Biochemist: The target is endonuclease YncB from Pseudomonadota: MSGLILQLVFVTSVAAAPSISGAPQVSDGDTLRFGPVVVRLHGIDAPESGQSCASAGGGSWPCGLAATRRLEALIAGNTVTCEVLARDRYGRVVARCAAGGEDLGAAMVSDGLAWAYIAYSDAYLPQQTLAQAAGRGIWAAPSQPAWEFRAARWMAADQDTPLEGCPIKGNISKSGERIYHLPWSPAYARTVIREDQGERWFCDEAEARAAGWRPARGK

The starting nanobody, numbered sequentially, is: QVQLQESGGGLVQAGGSLRLSCTTSGLTLSDYVLSWFRQAPGEEREFVGAILGSTGLTDYADSVKGRFTISRDNAKNTFYLQMNSLKTEDTAVYYCAAMDVKSSSLSRRDGYWGQGTQVTVSS

This is the structural model for those sequences.
């Protein structure tokens, strides 16, 4: 066995990144759906659909809805092209997407309607720095970041579950659909779990998906 | 010891152009967000635009987008506001500012500010 064969085994070729193209639906300010394929925008975190942010004048504004509406406006009338970068541990596609030649992640962060999610990438930190300096959108006043909002909703929901650490609700609809709800999902509070009917609690999304539950669509 | 000084303000006819300069000392432009703000009489100070000193990335208020351009010359420690297609509502005192990108808040209170220059756009 020659050392040259071992060196060739360690050399990776660079191939064109996989892409998805089409006219997706917007689920929220950082998530697109191309039919059954869920795409998360790389490197950003938008307010959850039910999240409100602080206003400069002391009130609040529905920043989650605003982020969703802005992403809808950015893609309206355009083909959206996404370069697939990864799949997350839940099987969701993570991608950099563009419409009309404009990077959607960059636009959302520049508009102050998403945070640059630096735990995963610093690609949009320049856009965030400018949005902060401008006091735009979520930066007009101190606001709870989406990950803190989710953490607070998780902790609150976990106090009311039969099993610690497992607040995800997995219901079965009348049509037999297996649907899971995260603590920050719109239907979470009104969903009641009947374990005797096959409904369940889950400890994370991967567990729910592996068991055949799909996420609620945010309606 | 950090100082910012605006220049280039004045009187201009609507539809005209004007170029403001902000000369800085005591800072390295690439470490800062370099911004322009304006304040009309009786109004709060409003954001006009900014350039990230490190990358040259720019951002603008909707009211000036397409008409105003920010640039910088790191070697001269100066950044600029080119104002085209001026309107009477652009009349204001214009301020330059520099905000350290390492600041945790990037707040206007923590930035360095010039003294302001008057721009008057006549109809």

Structural biologist: All structures and binding effects here are predictions from computed interfaces, not measurements.

Biochemist: What does L106I/R108K do in the binder's CDR3?

Structural biologist: Predicted affinity rises, making this the reference. Ile106 keeps leucine's contacts with target Thr129 and Gln132 and adds Ala133, while Lys108 grazes Ala133 instead of Ala134. Isoleucine may fit this helix better, but neither change is tested alone.

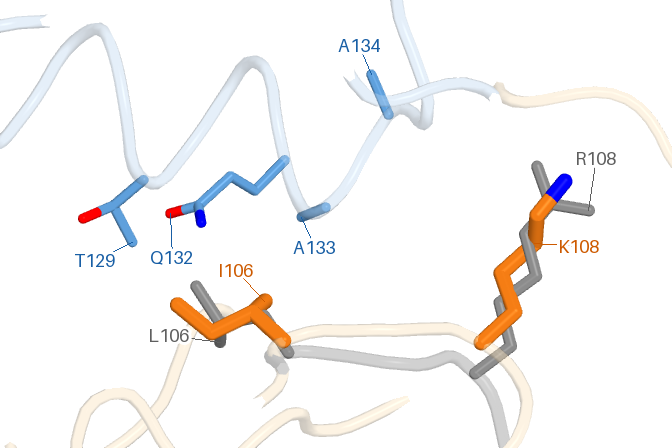
L106I/R108K near target Thr129, Gln132, Ala133 and Ala134, with old side chains gray, new ones orange and target residues blue. Each close-up shows one of several predicted models, with close polar atoms joined by dashes; some don't hold up in repeat predictions, and the text doesn't count them.

Biochemist: And S35I, in CDR1?

Structural biologist: It is predicted to be harmful, so serine stays. Ile35 presses against target Ala133, which serine only brushes, but binder Ile106 loses Ala133 and Leu57 loses target Gln127. The extra bulk may displace better contacts.

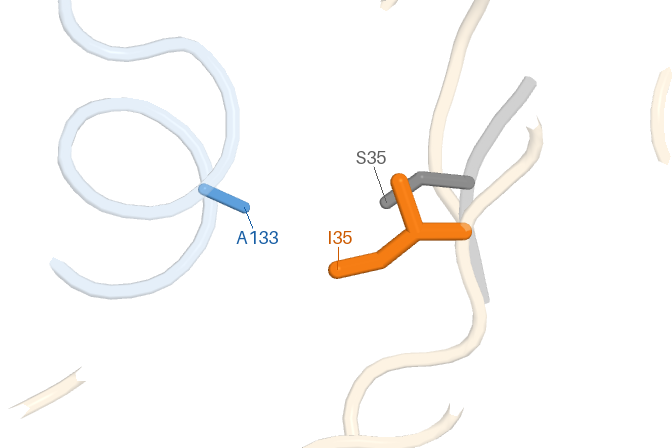
S35I beside target Ala133.

Biochemist: How about L52Y/I106F, in CDR2 and CDR3?

Structural biologist: Predicted binding is far weaker, and both are dropped. In the reference, Leu52 rests on target Pro126 and Thr129, and Ile106 lies along the same helix. The rings might crowd it, but no reliable complex emerges to show that.

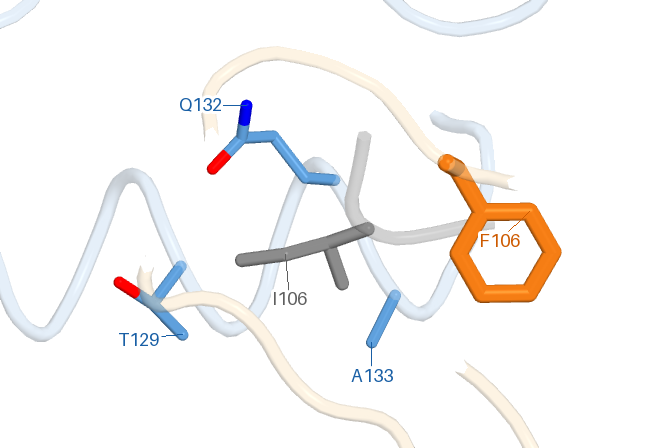
I106F overlaid on the reference pose, with target Thr129, Gln132 and Ala133.

Biochemist: What about L52F/I106T at those positions?

Structural biologist: This candidate is also far inferior by the score and is set aside, its placement uncertain. Phe52 again brings a ring to the target's Pro126 region, while Thr106 offers the helix less hydrophobic surface. Either could be responsible.

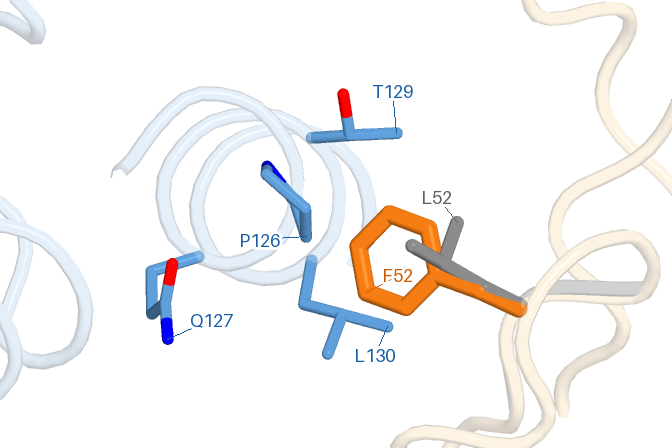
L52F overlaid on the reference pose, with target Pro126, Gln127, Thr129 and Leu130.

Biochemist: What happens with V33I/L57G, in CDR1 and CDR2?

Structural biologist: Predicted affinity falls sharply, with no dependable pose, so the reference stands. Glycine removes the side chain covering target Pro126, Gln127 and Leu130, and isoleucine adds bulk where Val33 meets Ala133. Lost packing and crowding are both plausible.

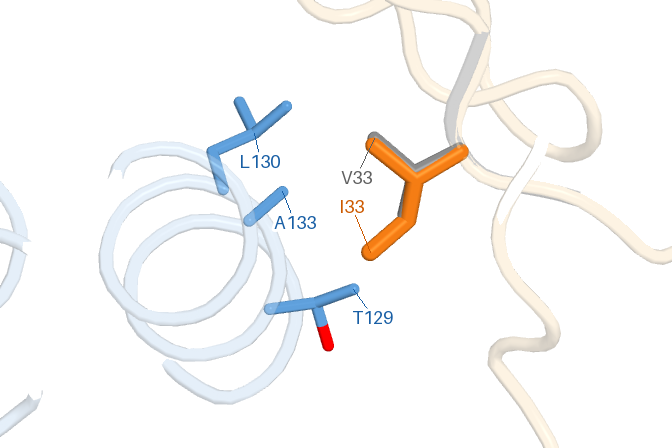
V33I overlaid on the reference pose, with target Thr129, Leu130 and Ala133.

Biochemist: And S107Y, in CDR3?

Structural biologist: It is predicted to bind more tightly and becomes the reference. Serine has no lasting contact, whereas tyrosine reaches target Glu148 with a hydrogen bond. Binder Ile106 trades Gln132 and Ala133 for Trp139 and Pro145, Ser105 gains a backbone hydrogen bond to Gln132, and Leu57 leaves Gln127. The longer side chain seems to anchor the loop on another patch.

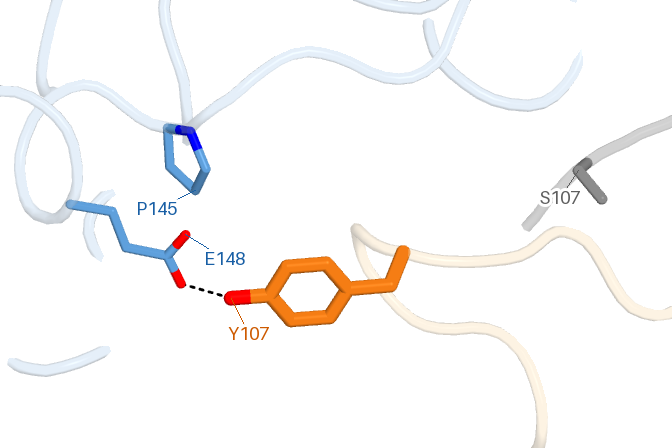
S107Y with target Pro145 and Glu148, the old binder overlaid on the new pose.

Biochemist: What comes of L57P/S105N?

Structural biologist: Predicted binding is much weaker, so neither is kept. Asn105 preserves the backbone bond to target Gln132, but Pro57 gives up leucine's hold on Pro126 and Leu130. Other contacts shuffle, with binder Asp59 losing Leu130. I suspect proline, though the pair cannot be separated.

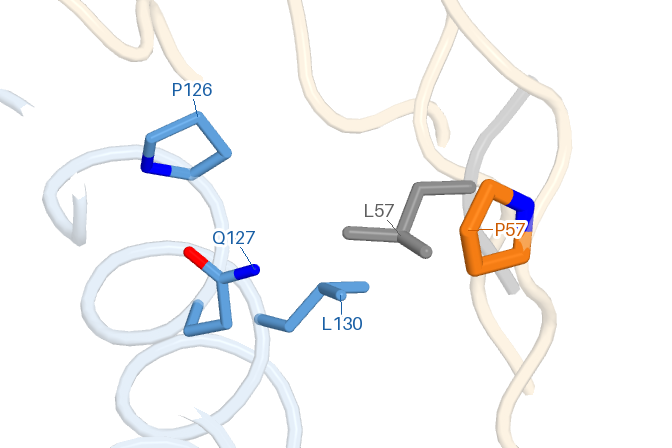
L57P near target Pro126, Gln127 and Leu130.

Biochemist: How does V33D/I51V fare?

Structural biologist: It is predicted to be very harmful and is discarded, with no trustworthy pose. Binder Ile51 only skims target Leu130, but Val33 sits against Thr129 and Ala133, where burying aspartate's charge would probably be costly.

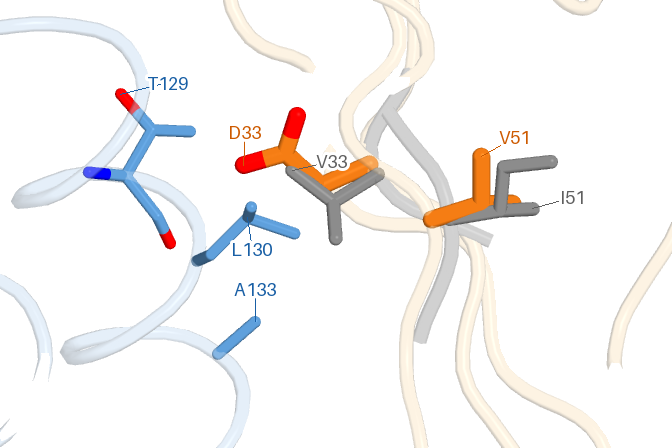
V33D/I51V overlaid on the reference pose, with target Thr129, Leu130 and Ala133.

Biochemist: What about S105G alone?

Structural biologist: Predicted affinity falls steeply, and the reference holds. The candidate has no convincing placement. Ser105 bonds to target Gln132 through backbone, which glycine also has, so that contact doesn't explain the loss. Added loop flexibility might.

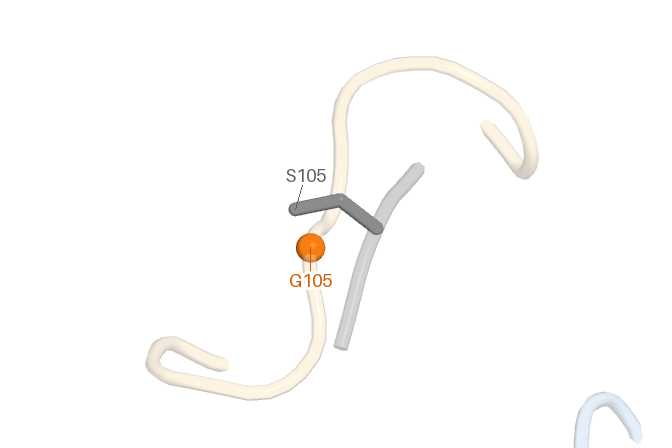
Close-up of S105G in the binder.

Biochemist: And S105G/G111F, both in CDR3?

Structural biologist: This pair is superior by the score and becomes the reference. Gly105 keeps the backbone bond to target Gln132, and Phe111 settles against Ala133, where glycine had no stable contact. Binder Phe47 gains Ala133, Leu52 gains Thr129, and Arg109 shifts its packing from Gln132 to Gly135. Comparison with S105G alone credits Phe111, which may cover the alanine while stiffening the loop.

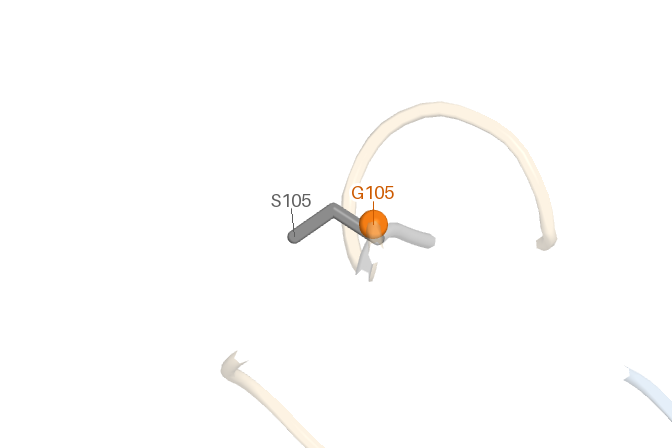
Close-up of S105G in the S105G/G111F candidate.

Biochemist: What does I51L/L52I do in CDR2?

Structural biologist: Predicted binding is stronger, and both carry forward. Leu51 loses a faint touch on target Leu130, while Ile52 adds Leu130 to Pro126 and Thr129. That closer hydrophobic fit may outweigh losses elsewhere: binder Val33 leaves Thr129, Leu57 leaves Leu130, and Tyr60 loses its backbone bond to Arg136. Neither change is isolated.

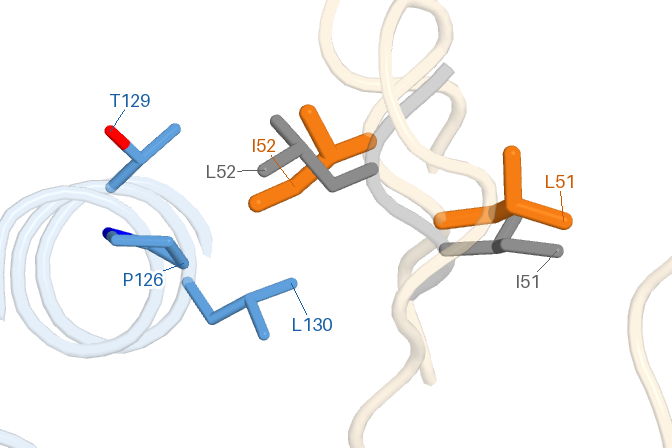
I51L/L52I with target Pro126, Thr129 and Leu130.

Biochemist: And L57F/T58I, further along that loop?

Structural biologist: Predicted affinity is about the same, so the reference stays. Phe57 meets target Pro126 as leucine does, and Ile58, like threonine, only grazes Leu130. The added hydrophobic bulk finds no new partner.

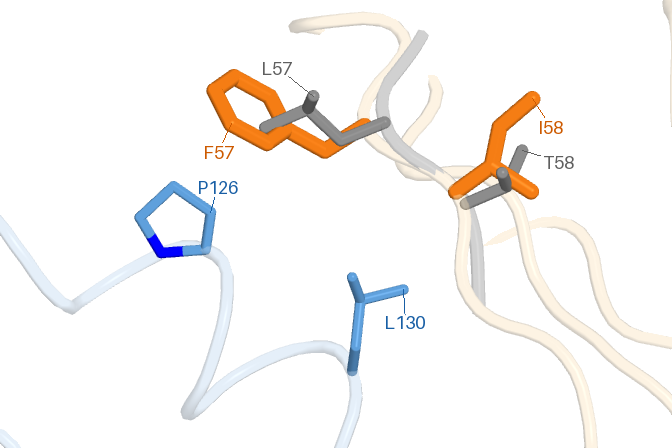
L57F/T58I with target Pro126 and Leu130.

Biochemist: What follows from D59N/V101L?

Structural biologist: It is predicted to bind far more weakly and is dropped, without a credible pose. Binder Asp59 lies against target Leu130 and forms a salt bridge with Arg136, which neutral asparagine cannot do. That is the likelier cause, although Leu101 also adds bulk where valine brushes Thr129.

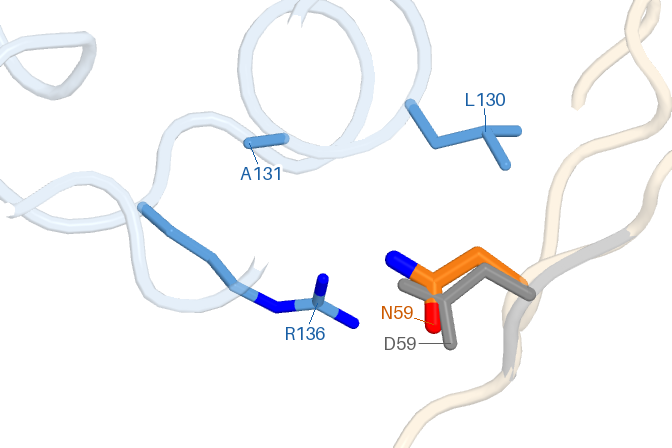
D59N overlaid on the reference pose, with target Leu130, Ala131 and Arg136.

Biochemist: And S35N/R109E?

Structural biologist: Predicted affinity falls a long way, and neither is kept. Asn35 skims target Ala133 as serine does. Arg109 hydrogen-bonds to the backbone of Gln132 and Ala133 and leans on Gly135, whereas Glu109 merely grazes Gln132. Binder Val33, Ile106 and Tyr107 lose packing too. The carbonyls at this helix end probably suit a positive donor far better than an acid.

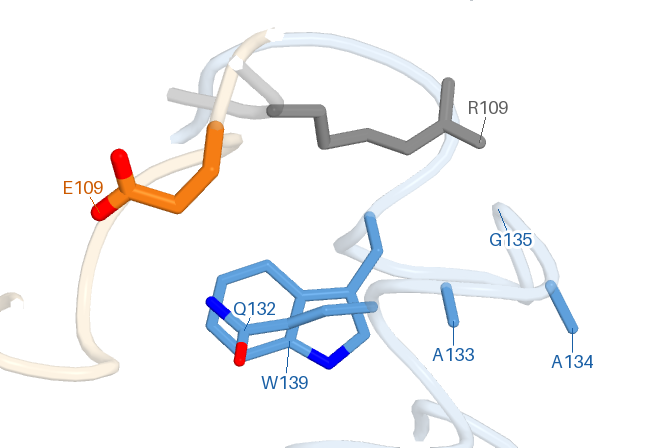
R109E with target Gln132, Ala133, Ala134, Gly135 and Trp139.

Biochemist: Which design is best overall?

Structural biologist: The one carrying I51L/L52I/S105G/L106I/S107Y/R108K/G111F, predicted to bind much more tightly than the start, with a confidently modelled interface: QVQLQESGGGLVQAGGSLRLSCTTSGLTLSDYVLSWFRQAPGEEREFVGALIGSTGLTDYADSVKGRFTISRDNAKNTFYLQMNSLKTEDTAVYYCAAMDVKSSGIYKRDFYWGQGTQVTVSS

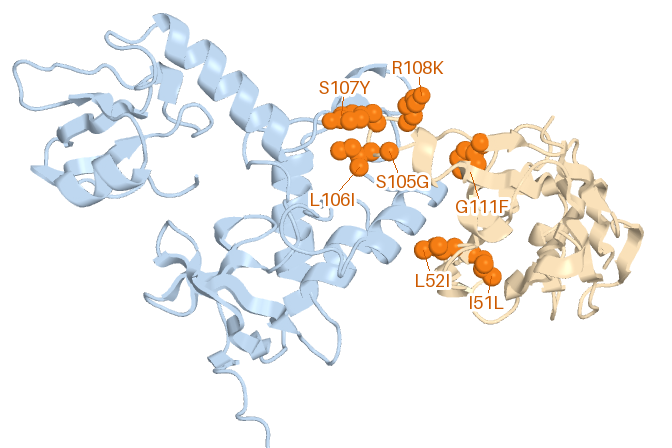
The final complex, with the target pale blue, the binder pale orange and changed side chains as orange spheres.

Biochemist: So what does this target want from a binder?

Structural biologist: The predictions favor hydrophobic cover along its helix: binder Ile52 and Leu57 at the Pro126 end, and Val33, Phe47, Met99 and Phe111 around Ala133. Beside that, binder Ile106 lies against target Trp139, Pro145 and Trp147.

They also favor well-placed polar groups on the binder: acidic Asp59 for target Arg136, Tyr107's hydroxyl for Glu148, and basic Arg109 for the helix-end backbone, with backbone bonds from positions 105 and 108 to Gln132.

They disfavor isoleucine at binder position 35, and glycine at 105 without Phe111. On the less certain evidence of paired changes, they also argue against rings at 52, glycine or proline at 57, charge at 33, and losing the charges of Asp59 or Arg109.